Client: Which surface does the binder cover? The target is a DNA alkylation repair protein from Rheinheimera, possibly just one domain of it, and the binder is a 78-residue minibinder.

Target sequence: MSAPLLKDLIDVAFVQRLGDACQQLQPTFDSTGFVTTVVDENYPALELKARIRRVATILFQQLALPFAEACDVLKPLSSQFGGIQGFVFPDVVEQFGLEQPLIALAVLGHFTQFSTSEFAIRPFIIRYPELTLPQLALWAQSDNHHLRRLASEGSRPRLPWGQALPQFKKDPSPLLPILEQLKQDPSDYVRRSVANHLNDISKDQPELMLELCQRWFGQHPDTDWIVKHALRGLLKQRHPQALQLFGYQPVAVQAQLQLASNRVAMGERLVFEAVLRQPAEHTGKLRLEYAIDFASKTGKARHKVFQWLERIVSEPELTLQRSYLFKDLTTRKHYAGEHRLYLIVNGQIVTSQSFLLESDG

Starting binder: MKLNLTDKQVKALFDELKQGSSVFQGKIPKKTTPIQKAYFLDDMREQLLFFFGDLVESESEIDELVDRMEDFYDEYFA

Consultant: It covers a broad surface with two kinds of chemistry. The target's L6, L48, I84, F87 and W161 form a hydrophobic patch, met by the binder's F50 and F51. The binder's second and third helices lie along a more polar stretch, rich in basic target residues such as R192, K203, R232, R302 and K304. All the structures and binding effects we discuss are computed predictions, and none is a measurement.

Client: The first trial makes the edit E46K in the binder's second helix. What comes of it?

Consultant: E46 forms a salt bridge with the target's R192 and rests against R232. With lysine there, predicted affinity decreases. K46 hydrogen bonds to the target's N196, but the bridge is gone, and the binder's R45 now sits near R232. Adding positive charge among these arginines is the likely problem. The starting design remains the current lead.

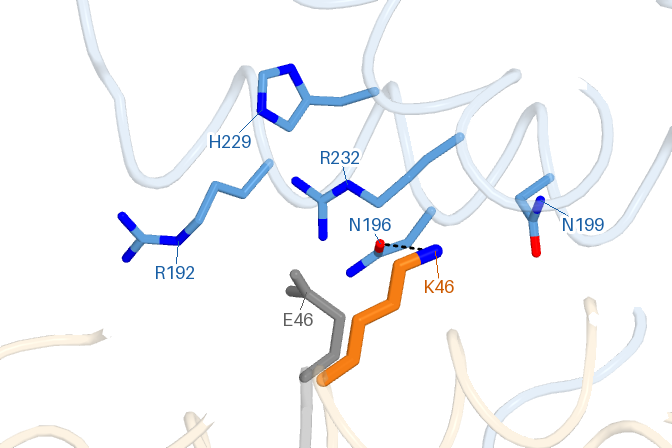
E46K is shown with the old side chain in gray, the new one in orange, and target residues, including R192, N196 and R232, in blue. Dashes in these pictures mark polar contacts in a single prediction; the text follows the consensus of the predictions, so the two can differ.

Client: What about L17M, in the first helix, where the leucine lies against the target's W161?

Consultant: Predicted affinity is essentially unchanged, and the edit is not kept. Methionine only grazes the target's L6 and W161, and a couple of contacts elsewhere disappear. One hydrophobic side chain seems to serve about as well as the other here.

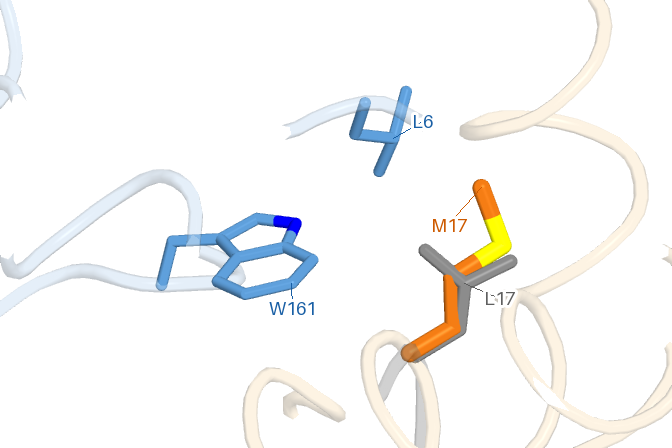
L17M is shown with the target's L6 and W161.

Client: Next is Y39W, in the second helix. The tyrosine hydrogen bonds to the target's S202 and sits against K203 and G233.

Consultant: This variant is expected to be a stronger binder, and it becomes the current lead. W39 keeps only the K203 contact. Nearby, the binder's D42 gains a hydrogen bond to the target's N199, while its S22 trades one with K203 for one with the backbone of R158. The broader ring may cover the hydrocarbon part of K203 better, though the gain could also come from those adjustments.

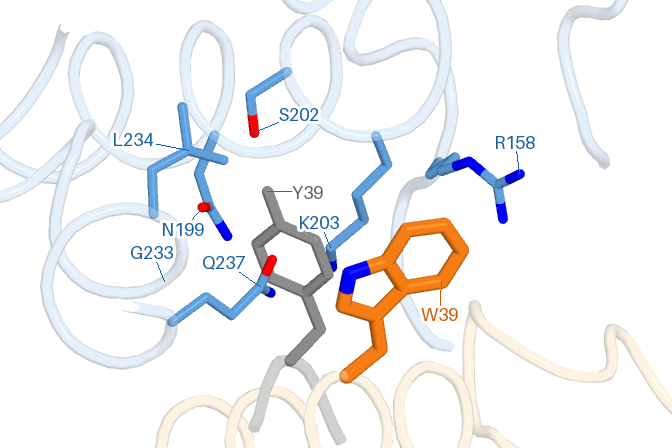
Y39W is shown with target residues including N199, S202, K203 and G233.

Client: How do S22I and E64Q fare together?

Consultant: S22, in the loop after the first helix, hydrogen bonds with the target's R158 and nestles against P160. E64, in the third helix, touches the target's T331. The pair lowers predicted affinity and is dropped. I22 reaches more of the target, including L159 and K203, but loses serine's side-chain bond to the R158 backbone, while Q64 hardly meets T331. The lost hydrogen bond is a plausible cause, although the two edits cannot be separated.

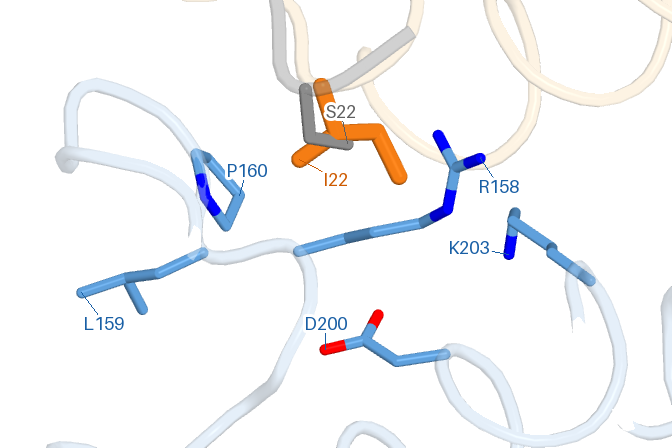
S22I is shown with target residues including R158, L159, P160 and K203.

Client: And E64K alone, reversing the charge of that glutamate beside T331?

Consultant: Predicted affinity holds about level, so the current lead stays. Lysine still rests on T331, and the binder's D67 and D74 pick up contacts with the target's R332 and R302. Position 64 appears indifferent to charge, which casts more suspicion on S22I in the previous trial without proving it responsible.

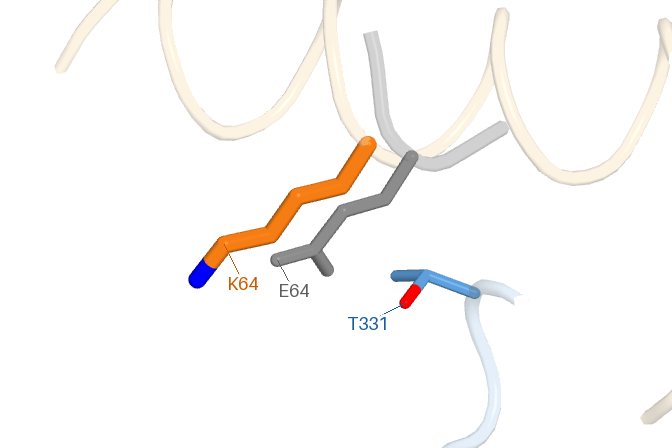
E64K is shown beside the target's T331.

Client: Now I35V with A38I, both in the second helix. In the current lead, I35 only brushes the target's Q237, and A38 has no lasting contact.

Consultant: Predicted affinity increases, and both edits join Y39W in the current lead. V35 settles against Q237, and I38 reaches both K236 and Q237. Long polar side chains have hydrocarbon stems that a branched residue can lean on, so the pair probably fits this target helix more closely. Neither edit is tested alone, so the credit belongs to the combination.

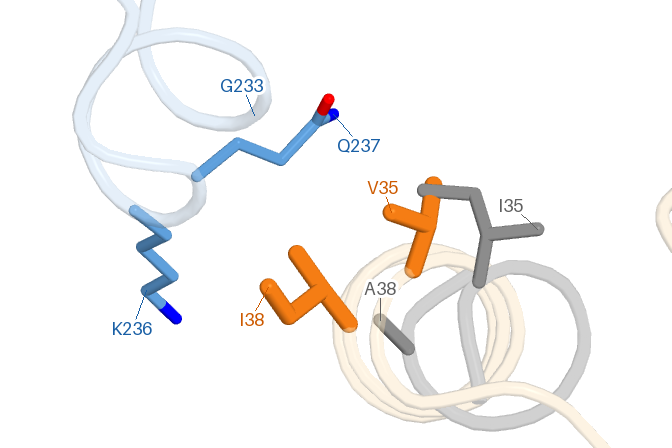
I35V and A38I are shown with the target's G233, K236 and Q237.

Client: What does E16A do? That first-helix glutamate touches the target's L6 and lies near E47, another acid.

Consultant: It makes no clear difference to predicted affinity and is not adopted. Alanine removes the like-charge pairing but only skims the target's A3, L6 and W161. Less repulsion may offset the lost packing, or neither may matter much.

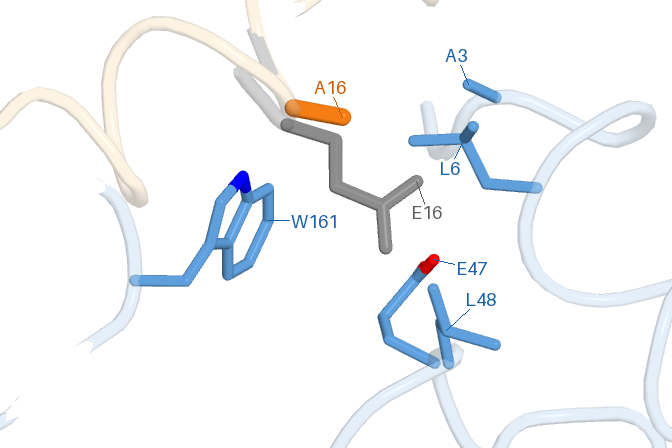
E16A is shown with target residues including L6, E47 and W161.

Client: The next trial pairs E70K with D74N, toward the binder's C-terminus.

Consultant: E70 forms a salt bridge with K304, and D74 lies against R302, both on a target strand. The edited design is expected to be a weaker binder and is set aside. K70 puts a positive charge beside K304, and N74 scarcely reaches R302. The strand probably prefers acidic partners, though each edit's share of the loss is unknown.

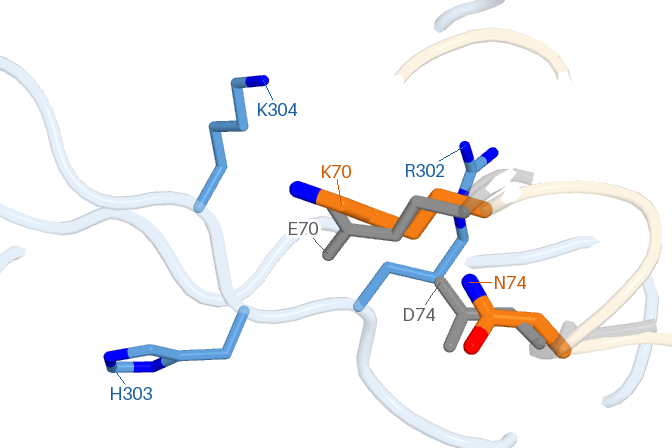
E70K and D74N are shown with the target's R302, H303 and K304.

Client: How about D42Y with D74E? D42 has a salt bridge with the target's R232 and a hydrogen bond to N199, and D74 has its R302 contact.

Consultant: Predicted affinity decreases, leaving the current lead in place. Y42 lies against N199 and R232 and hydrogen bonds to the target's N196 and H229 backbone, but it cannot form the salt bridge. The binder's E46 also loses a bridge that it makes with R156 in the current lead, and E74 is only loosely in touch with R302. The new contacts may not make up for the lost charge pairs, but D74E could contribute too.

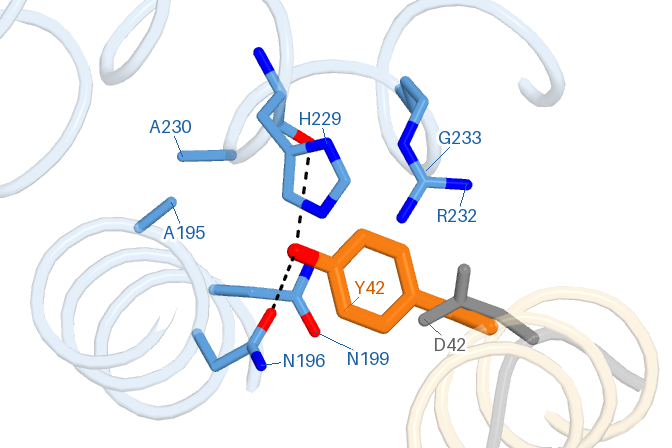
D42Y is shown with target residues including N196, N199, H229 and R232.

Client: Then E16M with K37R. E16 sits by the target's L6 and E47, and K37, in the second helix, just grazes H303.

Consultant: The predicted result is a tie, and neither edit is carried forward. M16 lies against L6 and W161, but the binder's L13 loses its L6 contact, and R37 finds no steady partner. Hydrophobic contact may simply be shifting from one residue to another.

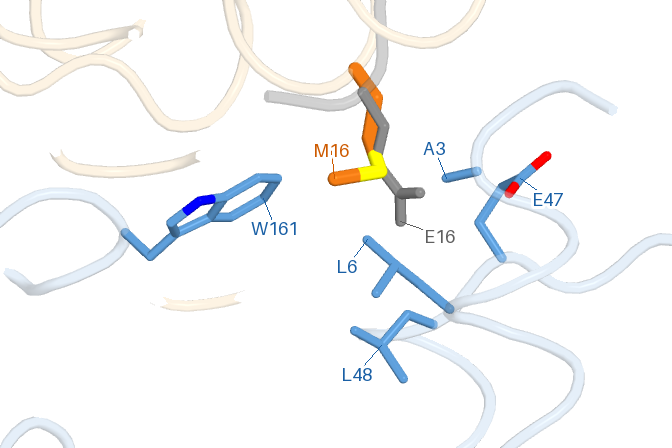
E16M is shown with target residues including L6, E47 and W161.

Client: What happens when L17M is combined with E70D?

Consultant: In the current lead, L17 is only lightly in contact with the target's L6 and W161, while E70 both leans on K304 and bridges to it. Predicted affinity stays about the same, so these edits are left out. M17 rests on L6, and the shorter D70 retains the salt bridge. That suggests charge matters more than length at position 70.

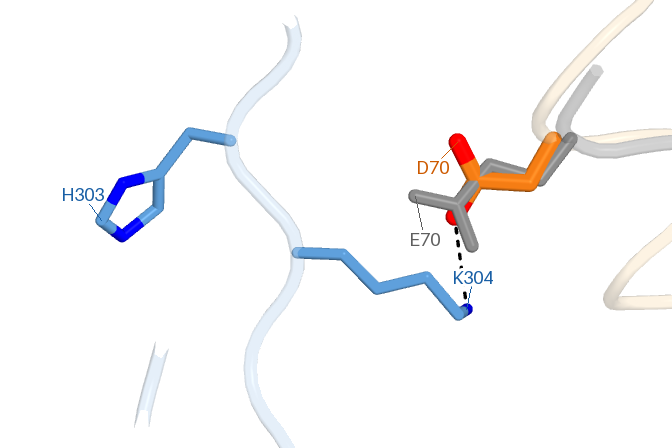
E70D is shown with the target's H303 and K304.

Client: And L17D with E70V, replacing that same lightly touching leucine and the glutamate paired with K304?

Consultant: This design is expected to be a much weaker binder and is discarded. The binder shifts on the target. D17 only brushes W161, and V70 meets R302, with no bridge to K304. The binder's L13 and E16 lose L6, and D42 loses its bond to N199. A charge beside the hydrophobic patch could disturb the first helix, and removing the acid could loosen the third. Either or both may explain the drop.

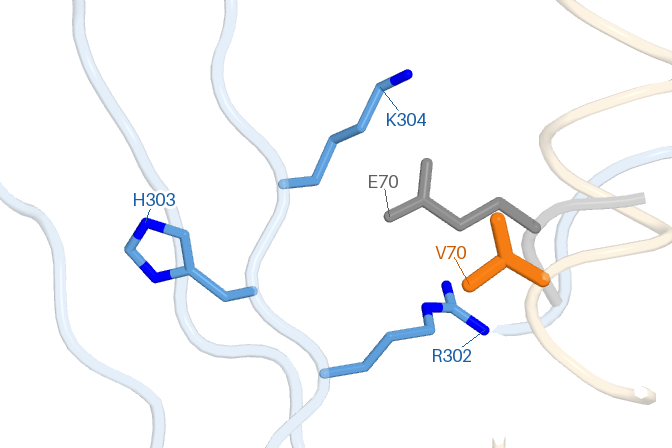
E70V is shown with the target's R302, H303 and K304.

Client: What of Q25G? This loop glutamine hydrogen bonds to the target's K169.

Consultant: Predicted affinity shows no real change, and the current lead keeps its glutamine. Glycine makes no steady contact, so the bond seems to add little, perhaps because water can satisfy the same groups.

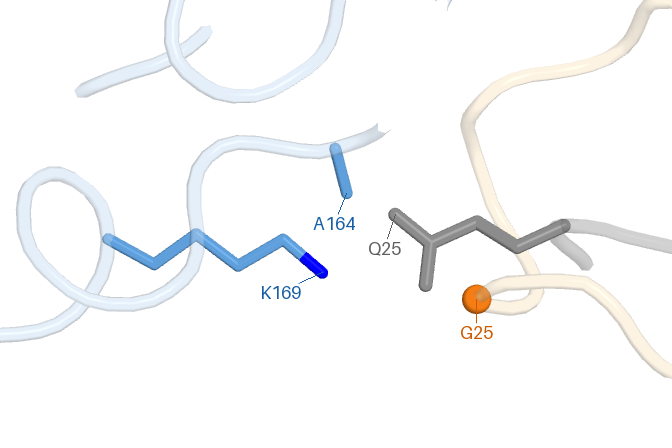
Q25G is shown with the target's A164 and K169.

Client: And E59R, in the third helix, where the glutamate forms a salt bridge with the target's R192?

Consultant: The variant is expected to bind about as well as the current lead and does not replace it. R59 has no lasting contact with the target. The contacts do not explain why losing this bridge costs so little.

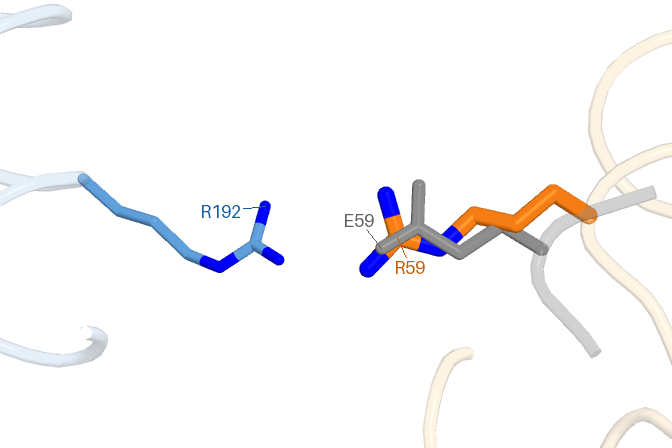
E59R is shown with the target's R192.

Client: Which design is best overall?

Consultant: The one carrying I35V, A38I and Y39W. It is expected to be a much stronger binder than the starting design, and its interface is modelled with confidence.

Final binder: MKLNLTDKQVKALFDELKQGSSVFQGKIPKKTTPVQKIWFLDDMREQLLFFFGDLVESESEIDELVDRMEDFYDEYFA

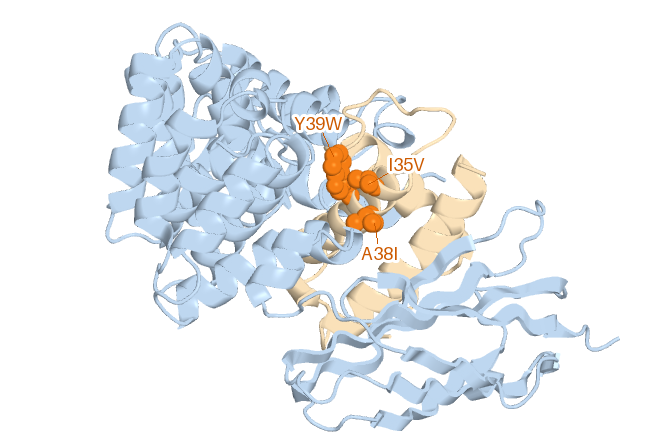
The final complex is shown with the target in pale blue, the binder in pale orange, and the side chains that differ from the start as orange spheres.

Client: So what does this target want from a binder?

Consultant: The predictions favor nonpolar bulk along the binder's second helix: tryptophan at 39 against the target's K203, and valine at 35 with isoleucine at 38 against K236 and Q237. They also favor acids facing the basic surface, with the binder's D42 at R232, E46 near R156 and R192, and either glutamate or aspartate at 70 beside K304. The binder's S22 and D74 look worth keeping, although, as with 42 and 70, the evidence comes from paired edits.

The binder's F50, F51 and F52 cover the hydrophobic patch and Q47 bonds to the target's W161, but no trial tests them. Binder positions 16, 25, 59 and 64 tolerate the substitutions tried, and 17 accepts leucine or methionine. The predictions argue against lysine at 46 and, less directly, against removing the acid at 42 or 70, putting a bulky residue at 22, or placing a charge at 17.